How can a binder cover a stretch of β-sheet where oily side chains sit right beside charged and polar ones? Burying the oily groups is generally favorable, but burying a charge without a partner is costly. That is the problem posed by this site on a VOC family protein from Devosia. Structures and binding effects here are all computed, not measured, and may be mistaken.

The target sequence is: MKLNHANLAVVDVGATIAFFERFLGFTVLANRNDAFAVLDDGHGFVFNLMVPAKGEVVAYSRNFHLGFFVADEAAVRDKHAELTDAGVETGDVQFHKRGPTGSVGFYCMTPGGFLIEVAANL

The starting binder, an 87-residue minibinder, is: SDSPEDVSDEAAKKIFASMGSHTPEEAKDMLRYLLEEEGKYISPEAKARVRALVNDPNSTLRQLVEMLLDLMMKNPEEVMWGIQRYN

In silico complex, binder last:
Amino acid sequence: MKLNHANLAVVDVGATIAFFERFLGFTVLANRNDAFAVLDDGHGFVFNLMVPAKGEVVAYSRNFHLGFFVADEAAVRDKHAELTDAGVETGDVQFHKRGPTGSVGFYCMTPGGFLIEVAANL
Amino acid sequence: SDSPEDVSDEAAKKIFASMGSHTPEEAKDMLRYLLEEEGKYISPEAKARVRALVNDPNSTLRQLVEMLLDLMMKNPEEVMWGIQRYN
Repeated sequence: MKLNHANLAVVDVGATIAFFERFLGFTVLANRNDAFAVLDDGHGFVFNLMVPAKGEVVAYSRNFHLGFFVADEAAVRDKHAELTDAGVETGDVQFHKRGPTGSVGFYCMTPGGFLIEVAANL
Repeated sequence: SDSPEDVSDEAAKKIFASMGSHTPEEAKDMLRYLLEEEGKYISPEAKARVRALVNDPNSTLRQLVEMLLDLMMKNPEEVMWGIQRYN
């Protein structure tokens, strides 16, 4: 069994598409007027984005996030620099004692109103 | 302002596969289900278009996914729940 898709109502579908395309390597399979979009990570994961229902406020749990593992600390720091140079609101790179080797990563707010984590095991 | 082209054949396959449909016949069965069992939110005009497409033996995955995406754009929550119940 493999997690192969997700569907999110997001604050700004168009801006979220652009963010995932530019910084996270997703490609756009379909976009209907920035109201519903289908993105592909190139590895078999499909990510659907949609406007919220009428009257719905998009709000995620405080710790909700999507995580991306990268190869190592240098790759984490390179992505962090790329995002900060582009003016994206980005958390600090931090070390954690998770797992047998520890990890390094940061959190970043997306235009969709949810966090992503970019991290590597050490 | 150029409008994007229709969804490619490759993209249509990926979109439907993520929803459990791998052939035009499976995609038609899903669209029939949405029309008949979940169709309260679908306009009569849209229902006629869906029927025409699913009853056409030569419909392609590309044509079927374009119809699905148009339904999703207008009623995304209802369509997503309908797909989930179908599967």

The target's strands present nonpolar L29, A30, F36, V38, V46 and M50 among H5, N7, R32 and D40, with N33, V51 and A53 in nearby loops. The binder meets them with helices 1, 4 and 5. Each candidate is a single substitution in the incumbent, the best design so far.

What does L69F, in helix 4, do to the interaction with the target?

Prediction: It loosens the interaction. The binder's L69 rests against the target's A30, R32 and F36, whereas the phenylalanine candidate cannot be placed with confidence. A rigid ring may be too bulky for this spot.

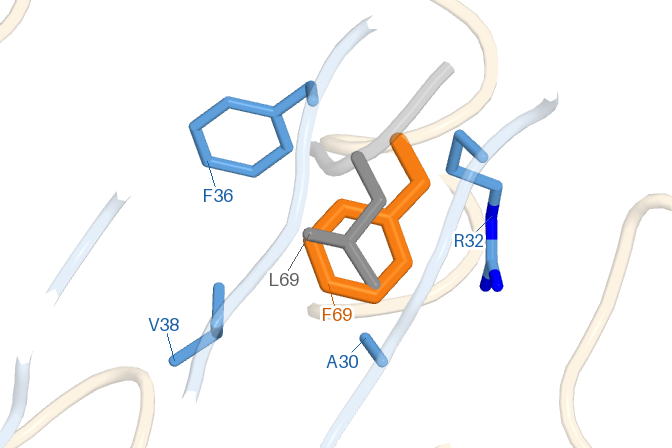
L69F beside the target's A30, R32, F36 and V38, with the old side chain gray, the new one orange and target residues blue. Only one of the repeated predictions is pictured each time, with dashes for its possible hydrogen bonds; the text follows the consensus of the predictions, so the two can differ.

Will M72I, also in helix 4, let the binder engage the target more strongly?

Prediction: No, about as strongly. Methionine and isoleucine both lie against the target's F36, while the binder's M80 shifts from the target's N7 to F36. One nonpolar contact seems to stand in for another, and the incumbent stays.

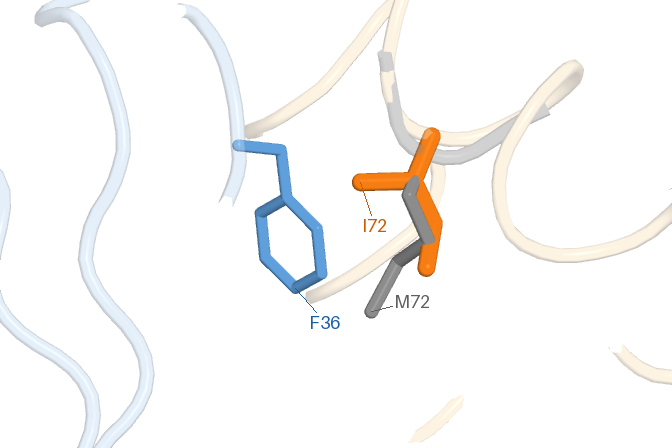
M72I with the target's F36.

Following L69Q, how does the binder compare with the incumbent?

Prediction: It binds far worse. Leucine's fit against the target's A30, R32 and F36 gives way to an uncertain pose. Glutamine's amide probably gives up water here without finding hydrogen-bond partners in return.

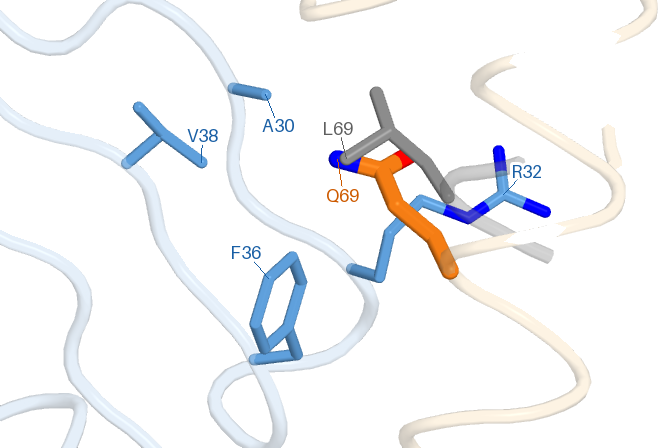
L69Q near the target's A30, R32, F36 and V38.

After E77S, in helix 5, does the binder attach better than before?

Prediction: Yes, it attaches better. Glutamate only grazes the target's A53, but serine nestles against it and hydrogen-bonds to its backbone. The binder's M80 also picks up the target's F36. A small, uncharged side chain may let this helix settle closer to the loop. This candidate becomes the incumbent.

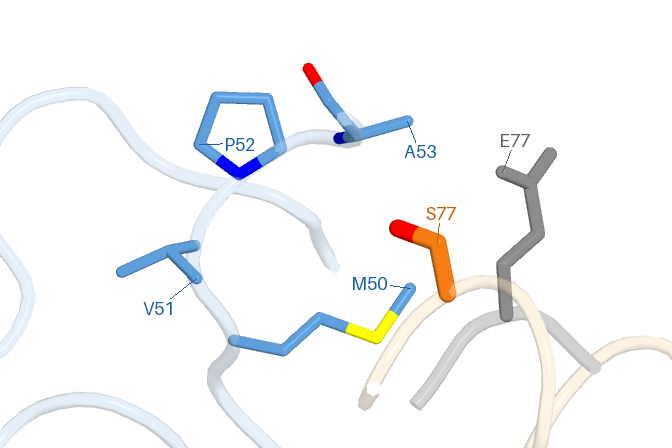
E77S alongside the target's M50, V51, P52 and A53.

What effect does M72Q have on the interaction?

Prediction: It weakens it. Glutamine still touches the target's F36, but the binder's M19 loses that ring and its S77 stops packing against the target's A53. An amide is probably a poorer neighbor for the ring than methionine's nonpolar chain.

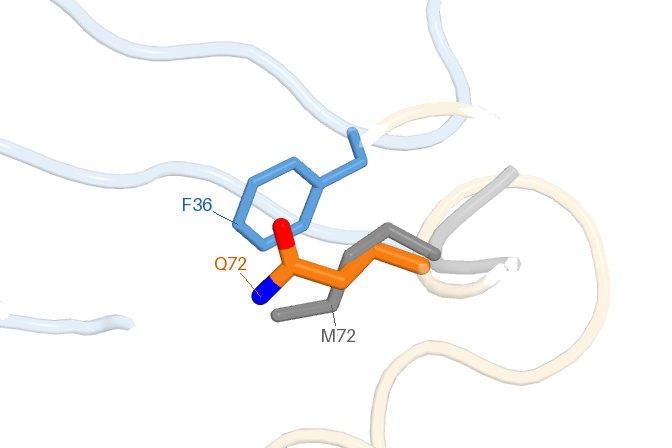
M72Q next to the target's F36.

Does E66L, in helix 4, give the binder a firmer hold?

Prediction: No, a weaker one. The binder's E66 forms a salt bridge with the target's R32, which leucine cannot do, and no reliable pose emerges. The lost charge pairing is a likely cause.

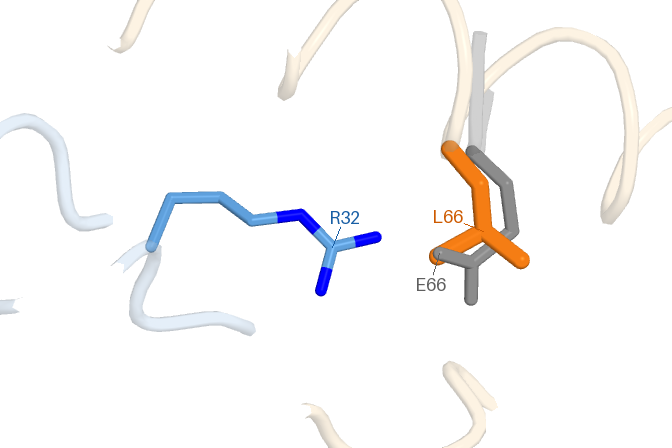
E66L with the target's R32.

With L69W, how does binding measure up to the incumbent's?

Prediction: It is much worse. The model offers no dependable arrangement for tryptophan where leucine meets the target's A30, R32 and F36. Together with phenylalanine, this suggests limited room.

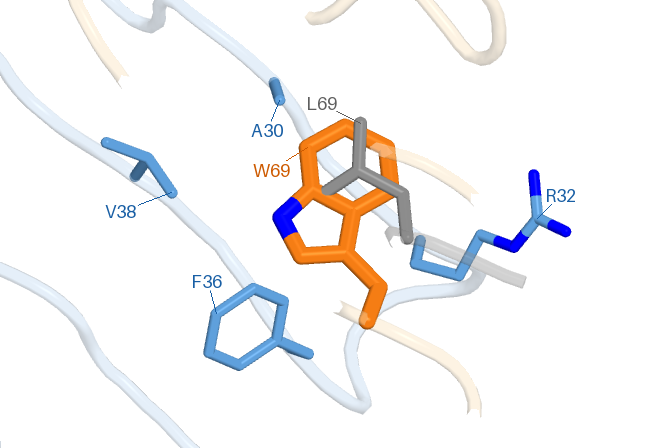
L69W by the target's A30, R32, F36 and V38.

Does the binder attach better after L69H?

Prediction: No, it attaches far less well. The pose is again in doubt, so histidine's contacts are unknown. Its rigid, polar ring plausibly matches neither the shape nor the chemistry of the space leucine fills by the target's A30, R32 and F36.

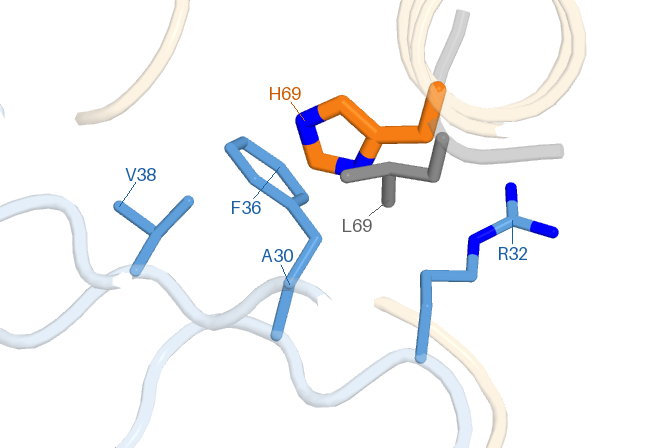
L69H among the target's A30, R32, F36 and V38.

What does E66R do to the interaction?

Prediction: It loosens it. The salt bridge to the target's R32 is replaced by a backbone hydrogen bond with that residue. This apparently does not make up for setting one positive charge near another. Both substitutions at 66 point to the value of the acid.

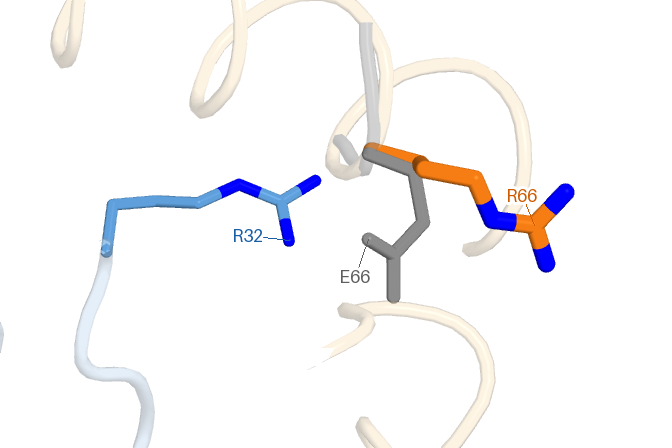
E66R and the target's R32.

Will M72L let the binder engage more strongly?

Prediction: Yes, more strongly. Leucine leans on the target's F36 just as methionine does, so the contacts alone do not explain the gain. Leucine is less flexible than methionine and suits a helix better than isoleucine, either of which could help. The incumbent now carries E77S+M72L.

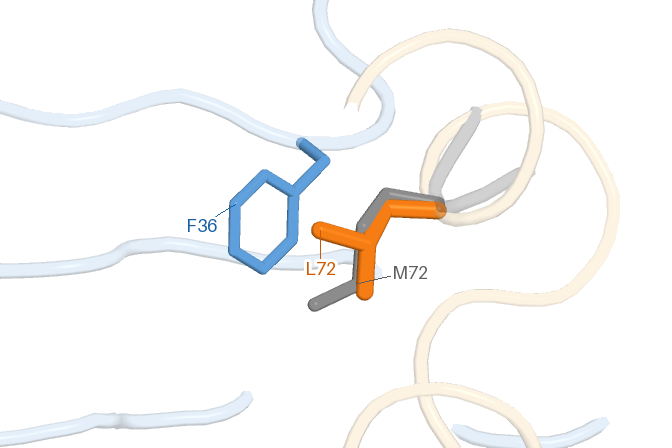
M72L beside the target's F36.

Following L69Q, this time with S77 and L72 present, how does the binder compare with the incumbent?

Prediction: It binds far worse, and the complex cannot be modelled confidently. The carried substitutions evidently do not offset losing leucine's contact with the target's A30, R32 and F36.

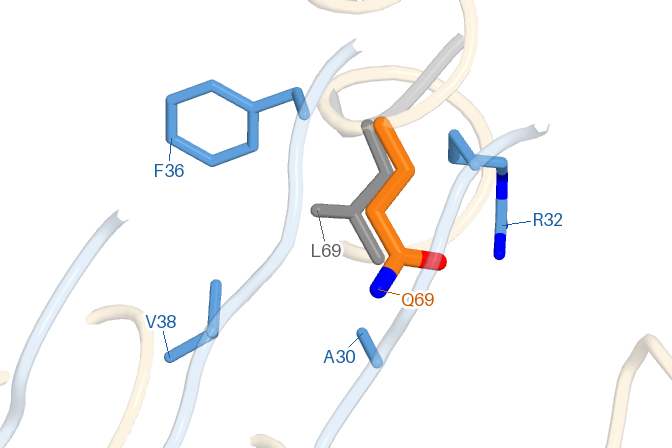
L69Q laid onto the earlier design's pose, with the target's A30, R32, F36 and V38.

After L72F, does the binder attach better than before?

Prediction: No, much less well. Phenylalanine keeps leucine's contact with the target's F36, so no missing partner accounts for the drop. Aromatic rings can pair favorably, but this one may be too large or wrongly angled.

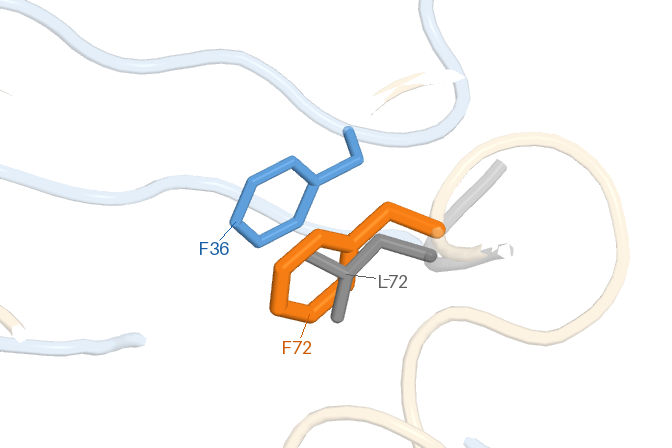
L72F with the target's F36.

How does L69V affect the interaction?

Prediction: It loosens it greatly, leaving no trustworthy pose. Valine is nonpolar but shorter, and may not span the target's A30, R32 and F36 as leucine does. Its branching near the backbone is also less suited to a helix. Oiliness alone seems insufficient at 69.

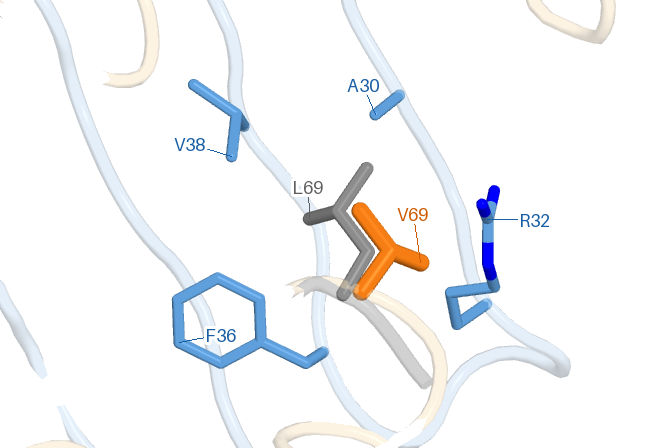
L69V laid onto the earlier design's pose, with the target's A30, R32, F36 and V38.

Will M73E, in helix 4, strengthen the binder's engagement?

Prediction: Yes, it engages more strongly. Like methionine, glutamate lies along the target's R32 and N33. A negative charge near the arginine may help, although no new salt bridge appears. The binder's S77 loses its hydrogen bond to the target's A53 backbone, so that bond seems dispensable. M73E joins E77S+M72L in the incumbent.

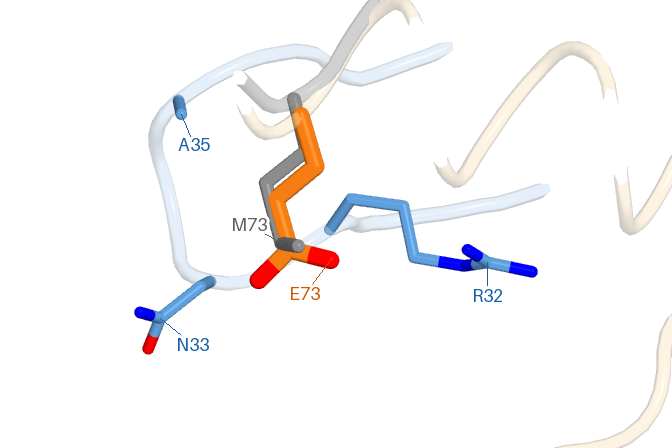
M73E near the target's R32, N33 and A35.

Following V79I, in helix 5, how does the binder compare with the incumbent?

Prediction: It binds comparably. Neither valine nor isoleucine makes lasting contact with the target, so the extra carbon presumably has little to act on. The incumbent keeps valine.

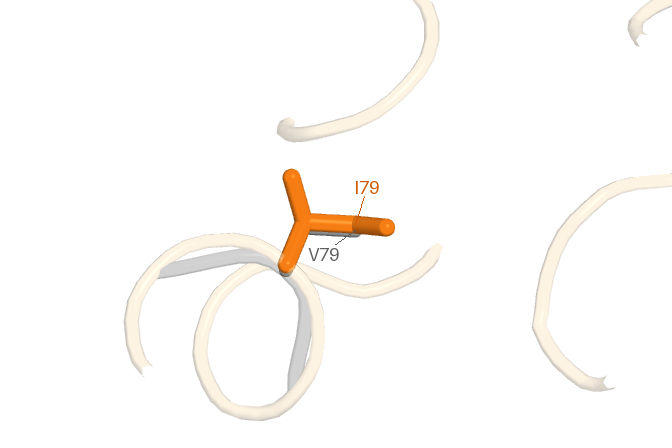
V79I, with no target residue close enough to be drawn.

Does M19Q, in helix 1, leave the binder better attached?

Prediction: No, less well attached. Methionine presses against the target's F36, while glutamine only brushes its H5 and N48. These faint polar encounters seem a poor trade for covering the ring.

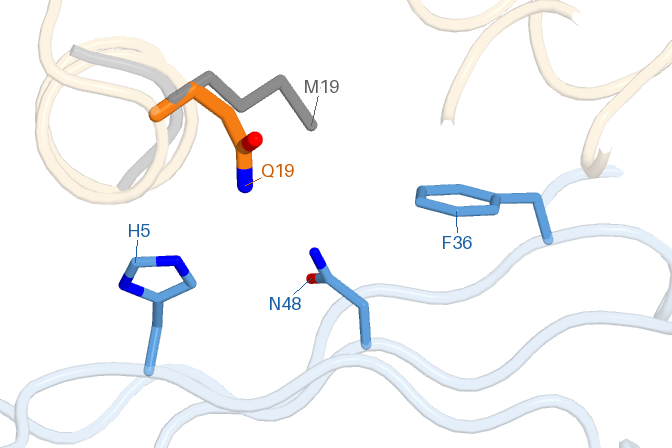
M19Q with the target's H5, F36 and N48.

The best design overall is M72L+M73E+E77S, which has a confidently modelled interface and is predicted to bind far better than the starting binder.

Its sequence is: SDSPEDVSDEAAKKIFASMGSHTPEEAKDMLRYLLEEEGKYISPEAKARVRALVNDPNSTLRQLVEMLLDLLEKNPSEVMWGIQRYN

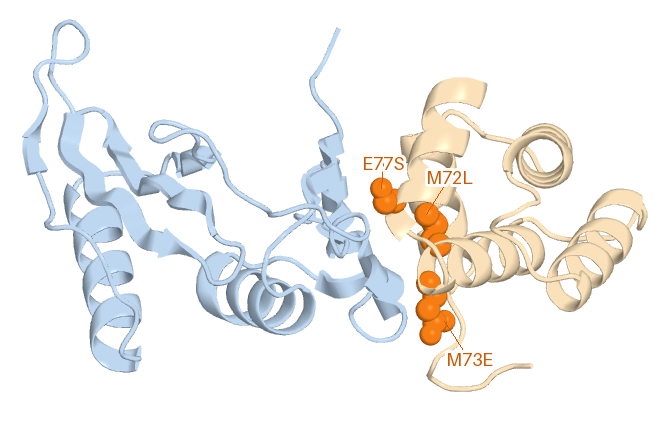
The whole final complex, with the target pale blue, the binder pale orange and side chains that differ from the start as orange spheres.

What, then, does this target want from a binder?

The predictions favor closely fitted, non-aromatic, nonpolar side chains around the target's F36. Binder position 69 prefers leucine to every larger, smaller or polar replacement tried. Position 72 also does best with leucine, and 19 prefers methionine to glutamine. Beside the target's R32, they favor acids: glutamate at 66 and 73, alongside the salt-bridging D70. Near the target's A53, a small serine at 77 is preferred to glutamate.

Other modelled contacts are untested by substitution. The binder's P76 and M80 cover the target's F36 and M50. In helix 1, A11, K14 and I15 meet the target's L29, K14 pairs with its D40, and S18 touches its H5 and V46.

The predictions argue against rings at 69 or 72, glutamine next to the target's F36, and removing or reversing the charge at 66.